The starting design was an antibody Fv modelled against a GntR family transcriptional regulator from Eubacteriales, with its loops covering a largely hydrophobic patch of helices and connecting loops. All structures and binding effects described here were computed, and none was measured.

Target sequence: MIQINYRDSRPIYEQIKDGIRKLIVQGIMESNEKLPSVRELATSLTINPNTIQRAYRELEAEGYVYTVKGKGCFVAGIPEENSARKSELLKQVADISEELKFMGTKKEDIFAVIDKVWNSK

Starting design: VH: EVKLVESGGDLVKPGGSLKLSCAASGFTFGDYRMSWVRQTPDKRLEWVATIRSRGGQTYYPDSVKGRFTISRDNAKNTLYLQMSSLKSEDTAMYYCAREVYGILTIDTYWGQGTTVTVSS VL: DIELTQSPSSLTVTAGEKVTMSCKSSQSLSFEVLGLSALTWYQQKPGQPPKLLIYWATKRASGVPDRFTGSGSGRDFTLTISSVQAEDLAVYYCQNFLGEPKTFGAGTKLELK

This is the structural model for those sequences.
């Protein structure tokens, strides 16, 4: 049976987020293991999908999970275990750069953007 | 189909060392968490080691910590258990297991095991 | 460590009868808001490795017949076989996977007359 604690004054999405965080922190779900889709988990818990989506977005913002476009949401790990996330991010950089190149953007302008990020404090 | 084949079990003296192997096929080995679980002669089951799919993170119970080392070679689809300072209590059938712990679905698959006997 | 106490240690029954067996945990295994308990049941037939039977205390693994039902939450768990068949002769183990180390119960051996 799915049990939401209605006596808990926190919003439901925060309760879900905390439950998932506990599974991750206690090592039950380990790095790079896939979370259910928003739809699958919402159906299982009988909860509005938007509630699950918010919980997933906030877990990602806190660094507990990451998203791979077209593949789903995954448990975040230590830096050397985040190779799938790094690979996806590098592919996005390549795709964006190719579009900028087609638009006539000079390589030096792209490098300037990257340099700004690296030299930023 | 998924297949896990353990090897390297042998008769060894107390204080000795042994390295077990588990050859995996039928799935993408590098995507999965792997464990060693042993079954002693009295049929009790005891988890002995876990290694994350892509990382060097390893986990052991106190009974084997410092004596056993789990490792993997994802290029060779092989899981290893290096055992040292072996004791009579380490006598068991050692199983290799593939583990998935999801919120909605859990799956585990176990090999046939390899026997380690620690005896004078 | 979380201790799991299984009872009875063995059962002898007639084919077609209902069987229940217990697994009690020294600590709660609950993730209450998710409706989950961190307990699995394994079936081990003679000469074979353990096979996953029930996960999250109540959910049947793929290919497990409907006659197997896991129930309970928190600390108290039950495996029920509604109509025992000859192929169900095995030792049944519960396992906690909440904390480290993951621990197993001592098993319940099921035999047919």
């Amino acid at each position: 049976m799915i049990q939401i604690n209605y006596r808990d004054s926190r919003p439901i999405y925060e309760q879900i987020k905390d439950g998932i965080r506990k599974l991750i922190v206690q090592g039950i779900m380990e790095s790079n293991e896939k979370l259910p889709s928003v739809r699958e988990l919402a159906t299982s818990l009988t909860i509005n999908p938007n509630t699950i989506q918010r919980a997933y977005r906030e877990l990602e913002a806190e660094g507990y999970v990451y998203t791979v476009k077209g593949k789903g949401c995954f448990v975040a790990g230590i830096p050397e275990e985040n190779s799938a996330r790094k690979s996806e991010l590098l592919k996005q950089v390549a795709d964006i750069s190719e579009e900028l190149k087609f638009m006539g953007t000079k390589k030096e302008d792209i490098f300037a953007v990257i340099d700004k990020v690296w030299n930023s404090k | 189909e998924v297949k896990l084949v353990e090897s390297g079990g042998d008769l060894v003296k107390p204080g000795g060392s042994l390295k077990l192997s588990c050859a995996a096929s039928g799935f993408t080995f590098g995507d999965y968490r792997m464990s060693w679980v042993r079954q002693t002669p009295d049929k009790r089951l005891e988890w002995v080691a876990t290694i994350r799919s892509r990382g060097g993170q390893t986990y052991y119970p106190d009974s084997v910590k410092g004596r056993f080392t789990i490792s993997r070679d994802n290029a060779k689809n092989t899981l290893y258990l290096q055992m040292s300072s072996l004791k009579s209590e380490d006598t068991a059938m050692y199983y290799c297991a593939r583990e998935v712990y999801g919120i909605l679905t859990i799956d585990t698959y176990w090999g046939q095991g390899t026997t380690v006997t620690v005896s004078s | 460590d979380i201790e799991l106490t299984q009872s009875p240690s063995s059962l002898t029954v007639t084919a077609g009868e209902k069987v229940t067996m217990s697994c009690k945990s020294s600590q709660s295994l609950s993730f209450e808001v998710l409706g989950l308990s961190a307990l699995t049941w394994y079936q081990q037939k003679p000469g074979q490795p353990p096979k996953l039977l029930i996960y999250w205390a109540t959910k049947r693994a793929s290919g497990v017949p409907d006659r197997f039902t896991g129930s309970g939450s928190g600390r108290d768990f039950t495996l029920t076989i509604s109509s025992v068949q000859a192929e169900d002769l095995a030792v049944y183990y519960c396992q906690n996977f909440l904390g480290e180390p993951k621990t197993f119960g001592a098993g319940t051996k099921l035999e047919l007359k």

Numbering runs sequentially along each chain, and binder residues are labelled VH or VL. At the centre of the interface, VH Ile103 lay against the target's Ile20, Leu23, Met29 and Pro36, while VH Tyr101, VL Phe31 and VL Phe97 gathered around target Ile28. CDR-L1 followed the target helix bearing Gly19, Lys22 and Leu23. On the polar side, VH Arg33 and VH Arg52 formed salt bridges with target Glu30 and Glu81, respectively.

## Trial 1: VL F31I and V33G

Two CDR-L1 side chains were made smaller. VL Phe31 had rested on target Lys22, Leu23 and Ile28, and VL Val33 on Gln15. Together the edits were predicted to stabilize the complex greatly, and this design became the current lead.

The isoleucine contacted target Gly19, Lys22 and Leu23, the glycine only grazed Gln15 and Ile16, and VL Leu34 now reached Ile20. Less bulk may have let the loop settle closer to the helix, though neither edit was tested alone.

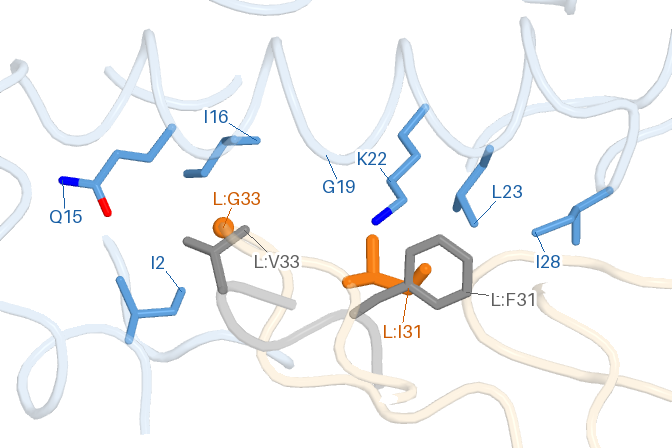
VL F31I and V33G near target Gln15, Gly19, Lys22 and Leu23, with old side chains gray, new ones orange and target residues blue. Throughout, dashed lines are the polar contacts of just the one model drawn; only those that persist from model to model count as bonds in the text.

## Trial 2: VH Y101L and VL L98R

VH Tyr101, which lay against target Ile28, became leucine. VL Leu98, in light contact with target Lys22, Gln26 and Ile28, became arginine. The pair was predicted to be strongly deleterious and was discarded.

No reliable binding arrangement emerged, so new contacts could not be assigned. Losing an aromatic ring at Ile28 and placing positive charge near Lys22 were both plausible causes.

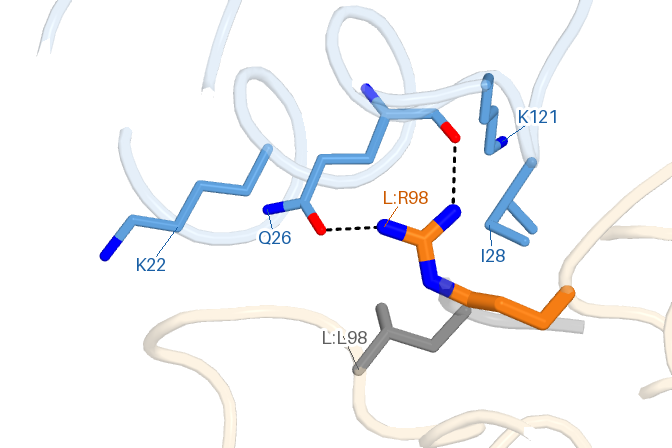
VL L98R near target Lys22, Gln26, Ile28 and Lys121.

## Trial 3: VL P101K

Lysine replaced VL Pro101, a CDR-L3 residue without consistent target contact. The edit was predicted to be neutral, and the current lead stood. The lysine found no steady partner either, which probably explained why such a different side chain was tolerated.

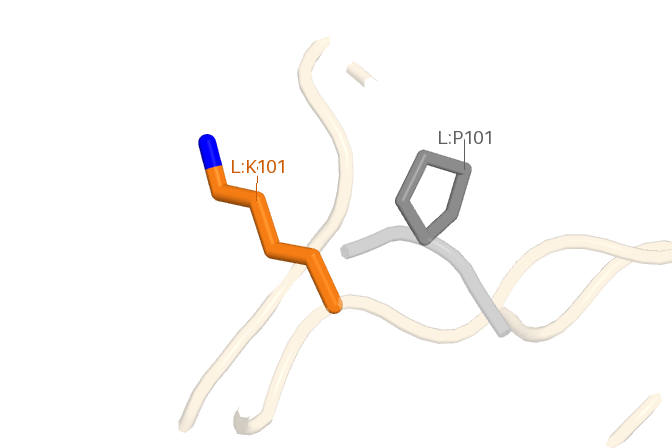
VL P101K, with no target residue close enough to be drawn.

## Trial 4: VH Y101W and VL G33I

Both edits added bulk, at VH Tyr101 beside target Ile28 and at VL Gly33, which skimmed Gln15 and Ile16. They were predicted to destabilize the complex severely and were not kept.

The binder could not be placed with confidence. Tryptophan may have fitted poorly, or isoleucine may have pushed CDR-L1 away from the helix. Both replacements of VH Tyr101 had fared badly, but each came with another edit.

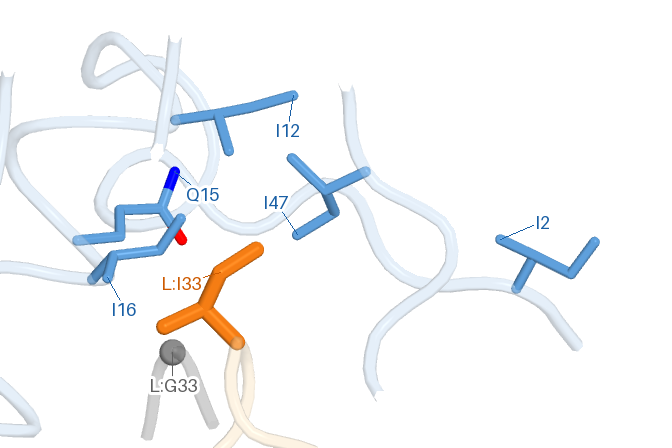
VL G33I near target Ile2, Ile12, Gln15, Ile16 and Ile47.

## Trial 5: VH I106V and VL E100K

VH Ile106 in CDR-H3 was shortened, and the charge of VL Glu100 in CDR-L3 was reversed. Neither had touched the target consistently. The combination was predicted to be beneficial, and both edits entered the current lead.

The valine still made no steady contact, while the lysine brushed target Gln26 and Gly27. A positive charge may suit the exposed carbonyls at this helix end, but the contacts were faint and the two contributions could not be separated.

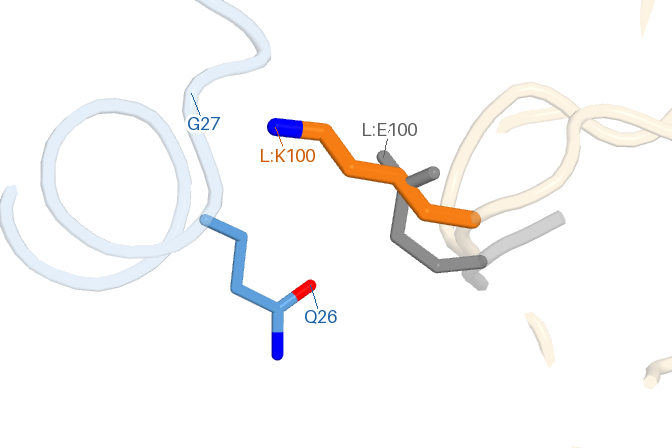
VL E100K beside target Gln26 and Gly27.

## Trial 6: VH R52Y

In the current lead, VH Arg52 of CDR-H2 leaned on target Glu30 and hydrogen-bonded to Ser31. Changing it to tyrosine was predicted to be neutral, so arginine stayed.

The tyrosine still lay against Glu30 and formed a hydrogen bond to the Gly27 backbone, while VH Arg54 gained contact with target Asn32. One set of interactions apparently substituted for another.

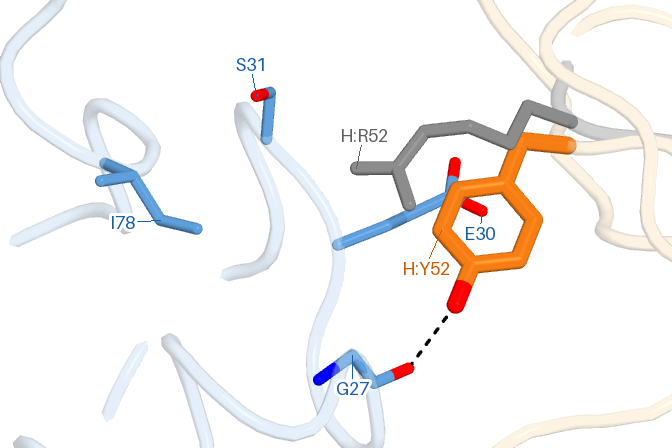
VH R52Y near target Gly27, Glu30, Ser31 and Ile78.

## Trial 7: VL I31L and L98N

VL Ile31, seated on target Gly19, Lys22 and Leu23, became its isomer leucine. VL Leu98, at the fringe of Lys22, Gln26 and Ile28, became polar asparagine. A large destabilization was predicted, and both edits were dropped.

The new leucine touched Leu23 and Ile28 but left Gly19 and Lys22, and the asparagine only grazed Gln26 and Ile28. The hydrogen bond from the VL Ser30 backbone to Lys22 disappeared, although VL Leu34 gained a backbone bond with target Gln3. Either edit could have loosened the fit around Lys22.

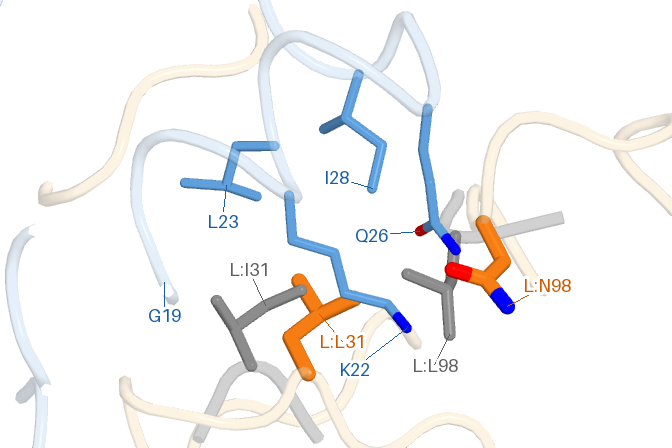
VL I31L and L98N near target Gly19, Lys22, Leu23, Gln26 and Ile28.

## Trial 8: VH Q57R

Arginine replaced VH Gln57 in CDR-H2, which had touched target Ile78 at the start but had no steady contact in the current lead. The predicted effect was neutral, and the edit was not retained. The arginine only just reached Ile78, probably too peripheral a contact to matter.

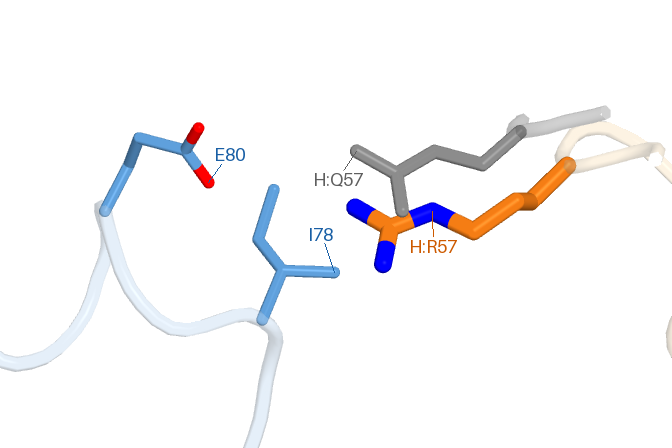
VH Q57R near target Ile78 and Glu80.

## Trial 9: VH R54T and VL L34E

VH Arg54, in marginal contact with target Glu30, became threonine. VL Leu34, nestled among target Ile16, Gly19, Ile20 and Leu23, became glutamate. The edits were predicted to be highly deleterious and were rejected.

The binder shifted, with the threonine grazing target Asn32. The glutamate formed a salt bridge with Lys22 but left Ile16, Ile20 and Leu23, and the backbone hydrogen bonds of VH Ser53 and VL Ser30 were lost. Burying a charge is costly, so the glutamate probably could not occupy the leucine's hydrophobic site.

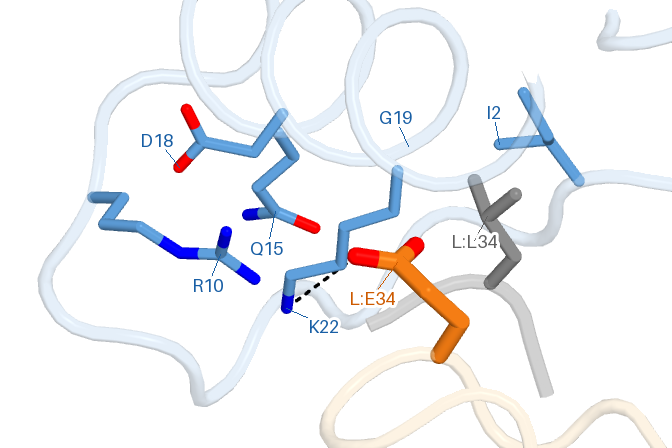
VL L34E near target Gly19 and Lys22, with the old binder laid onto the new pose.

## Trial 10: VL F97Y and L98T

VL Phe97, lying against target Ile28, gained a hydroxyl. Its neighbour VL Leu98, lightly touching Lys22, Gln26 and Ile28, became threonine. This pair was predicted to destabilize the complex strongly, leaving the current lead in place.

The tyrosine kept its Ile28 contact, but the threonine no longer reached Lys22, and VL Ser30 lost its bond to that lysine. VH Arg52 regained its salt bridge with target Glu81, while VH Arg54 approached the like-charged target Arg85. Added polarity near Ile28 may have been unfavorable, though neither edit could be singled out.

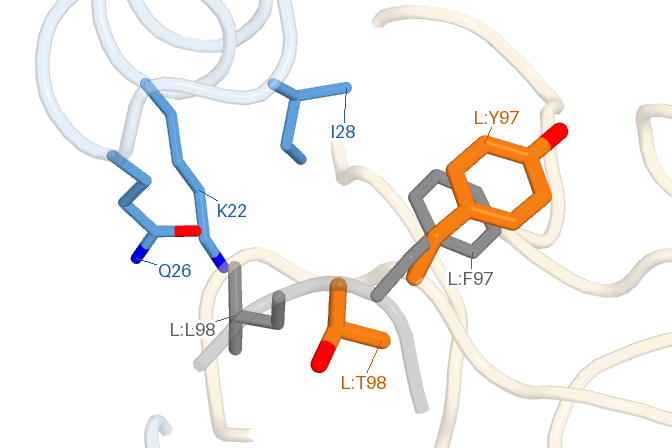
VL F97Y and L98T near target Lys22, Gln26 and Ile28.

## Trial 11: VH R52W and S53A

Tryptophan replaced VH Arg52, which contacted target Glu30 and Ser31. Alanine replaced VH Ser53, which hydrogen-bonded to Glu30 through both backbone and side chain. The result was predicted to be neutral and was not carried forward.

The tryptophan covered Glu30 and Ser31, and the alanine preserved the backbone bond. VL Lys100 gained a hydrogen bond to the target's Gln26 backbone and contact with Lys121. The serine hydroxyl may have mattered little, or these gains may have offset its loss.

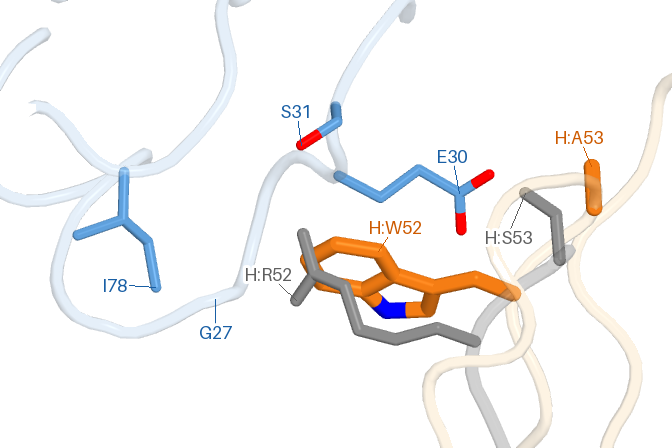
VH R52W and S53A near target Gly27, Glu30, Ser31 and Ile78.

## Trial 12: VH S53G and VL L34I

VH Ser53, a hydrogen-bond partner of target Glu30, became glycine. VL Leu34, set against Ile16, Gly19, Ile20 and Leu23, became isoleucine. Predicted to be strongly deleterious, the pair was set aside.

The glycine made no steady contact. The isoleucine kept Gly19 and Leu23 but traded Ile16 and Ile20 for target Ile2 and a backbone bond with Gln3, and VL Ser30 again lost Lys22. Glycine's flexibility may have loosened CDR-H2, while branching nearer the backbone may have displaced CDR-L1.

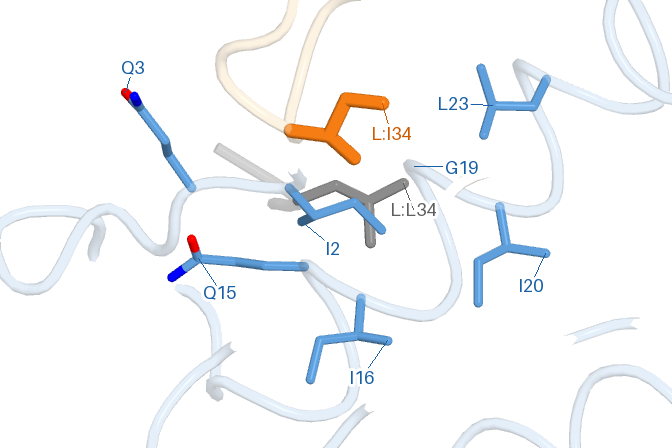
VL L34I near target Ile2, Gln3, Ile16, Gly19, Ile20 and Leu23.

## Trial 13: VH G102S

VH Gly102 in CDR-H3, which just brushed target Met29, became serine. Essentially no change in stability was predicted, and glycine remained. The serine made the same faint contact, suggesting that a small side chain had room here but little to gain.

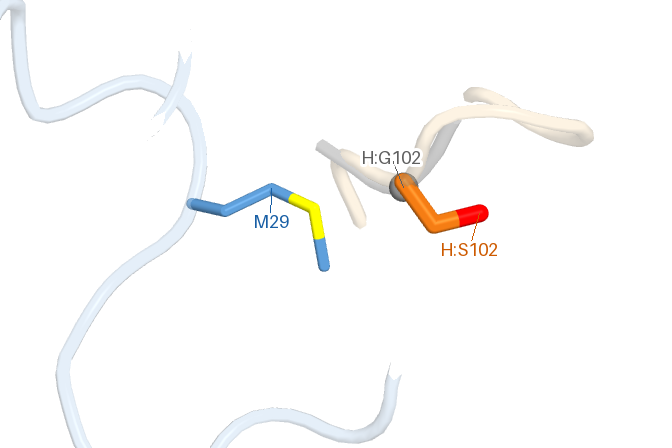
VH G102S beside target Met29.

## Trial 14: VH I103A and VL F97L

Two hydrophobic residues were trimmed: VH Ile103, which spanned target Ile20, Leu23, Met29 and Pro36, and VL Phe97, which covered Ile28. The edits were predicted to destabilize the complex greatly and were discarded.

The alanine retained only Pro36, and the leucine scarcely reached Ile28. New contacts of VL Trp56 with Ile28 and VL Leu98 with Gln26 did not compensate. Reduced hydrophobic burial at one or both sites was the likely cause.

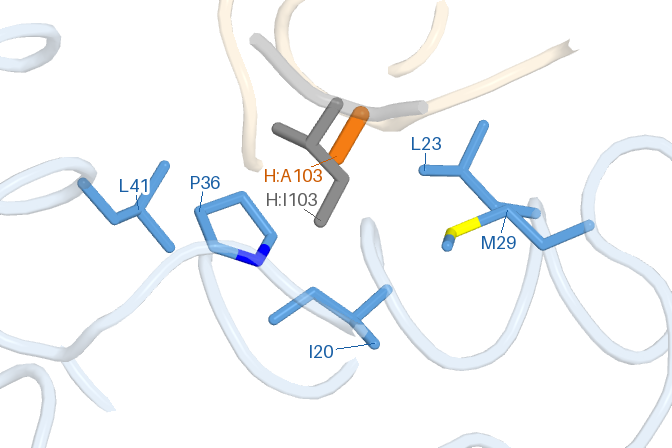
VH I103A near target Ile20, Leu23, Met29, Pro36 and Leu41.

## Trial 15: VH V100K

Lysine replaced VH Val100, a CDR-H3 residue with no consistent target contact. This single edit was predicted to stabilize the complex and joined the current lead.

The lysine made slight contact with target Glu33. Attraction between opposite charges was a plausible reason for the gain, although no salt bridge was seen.

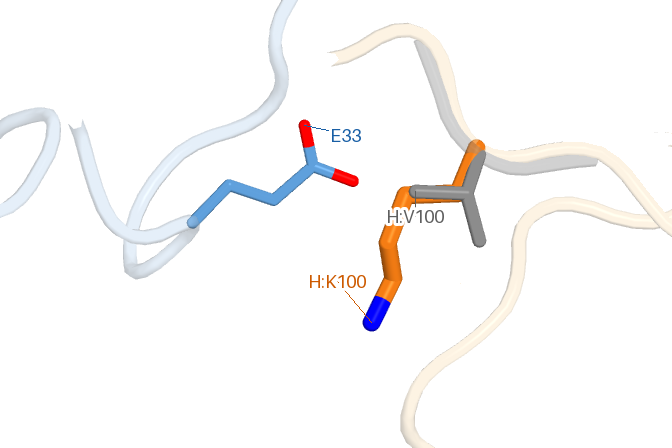
VH V100K beside target Glu33.

## Trial 16: VL G99T

VL Gly99 in CDR-L3, which had no steady partner on the target, became threonine. The edit was predicted to be neutral and was not adopted. The threonine merely skimmed target Gln26, probably burying too little surface to help.

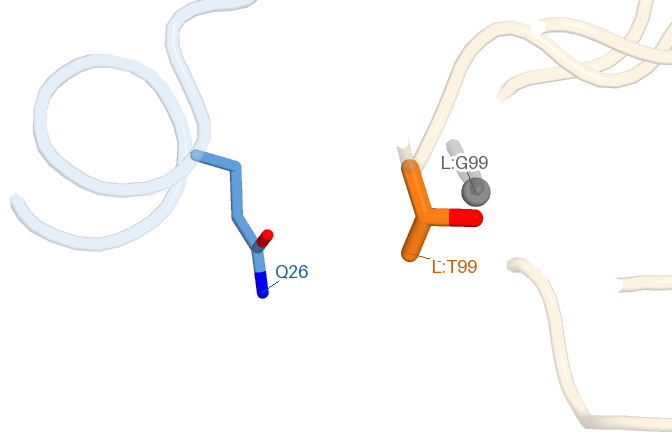
VL G99T beside target Gln26.

## Trial 17: VL S30A and L34Y

VL Ser30, whose backbone bonded to target Lys22, became alanine. VL Leu34, on Ile16, Gly19, Ile20 and Leu23, became tyrosine. The combination was predicted to be severely deleterious, and the current lead was kept.

The binder shifted, and the alanine had no steady contact. The tyrosine hydrogen-bonded to target Arg10, Asp18 and the backbones of Gln15 and Gly19, but left Ile16, Ile20 and Leu23. VH Ser53 lost its bonds to Glu30, and VH Arg33 its bond to Gly27. The ring was probably too large for the leucine's site, although the alanine may also have contributed.

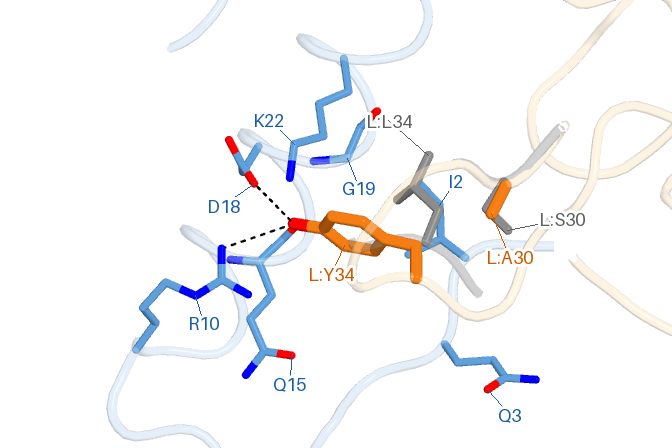
VL S30A and L34Y near target Arg10, Gln15, Asp18, Gly19 and Lys22, with the old binder laid onto the new pose.

## The resulting design and the target's preferences

The best design was that of trial 15, carrying VL F31I, V33G and E100K with VH V100K and I106V. It was predicted to form a far more stable complex than the starting design, and its interface was modelled with confidence.

Final design: VH: EVKLVESGGDLVKPGGSLKLSCAASGFTFGDYRMSWVRQTPDKRLEWVATIRSRGGQTYYPDSVKGRFTISRDNAKNTLYLQMSSLKSEDTAMYYCAREKYGILTVDTYWGQGTTVTVSS VL: DIELTQSPSSLTVTAGEKVTMSCKSSQSLSIEGLGLSALTWYQQKPGQPPKLLIYWATKRASGVPDRFTGSGSGRDFTLTISSVQAEDLAVYYCQNFLGKPKTFGAGTKLELK

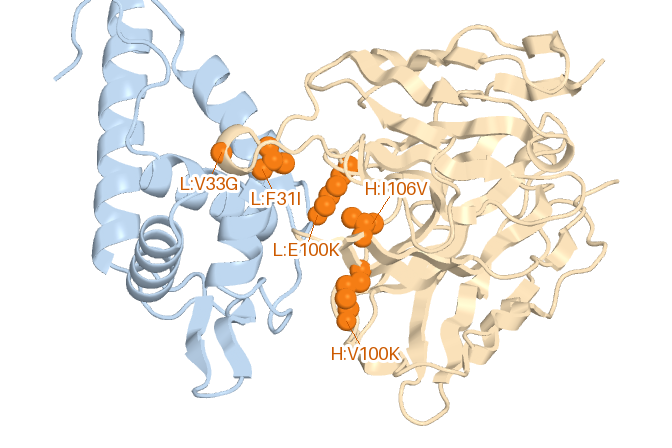
The whole final complex, with the target pale blue, the binder pale orange and side chains that differ from the start as orange spheres.

The predictions favored closely fitting aliphatic side chains over the target's hydrophobic patch: VH Ile103 on Ile20, Leu23, Met29 and Pro36, VL Leu34 on Ile16, Gly19, Ile20 and Leu23, and VL Ile31 along the same helix, accompanied by the small VL Gly33. Aromatic VH Tyr101 and VL Phe97 covered target Ile28, with nonpolar VL Leu98 nearby. VH Leu104 and VL Trp56 added packing but were never varied.

Around this core, the favored design kept hydrogen bonds from VH Ser53 to target Glu30 and from the VL Ser30 backbone to Lys22. VH Arg33, also unvaried, paired with Glu30 and bonded to the Gly27 and Ile28 backbones. Lysine was favored at VH position 100, near target Glu33, and possibly at VL position 100, while VH position 52 tolerated large aromatics.

The predictions argued against shrinking the central hydrophobic residues, replacing VH Tyr101, making VL Leu98 polar, or altering the shape or charge of VL Leu34, although each warning rested on paired edits. They favored preserving the hydrophobic fit and its flanking hydrogen bonds, then adding complementary charge at the rim.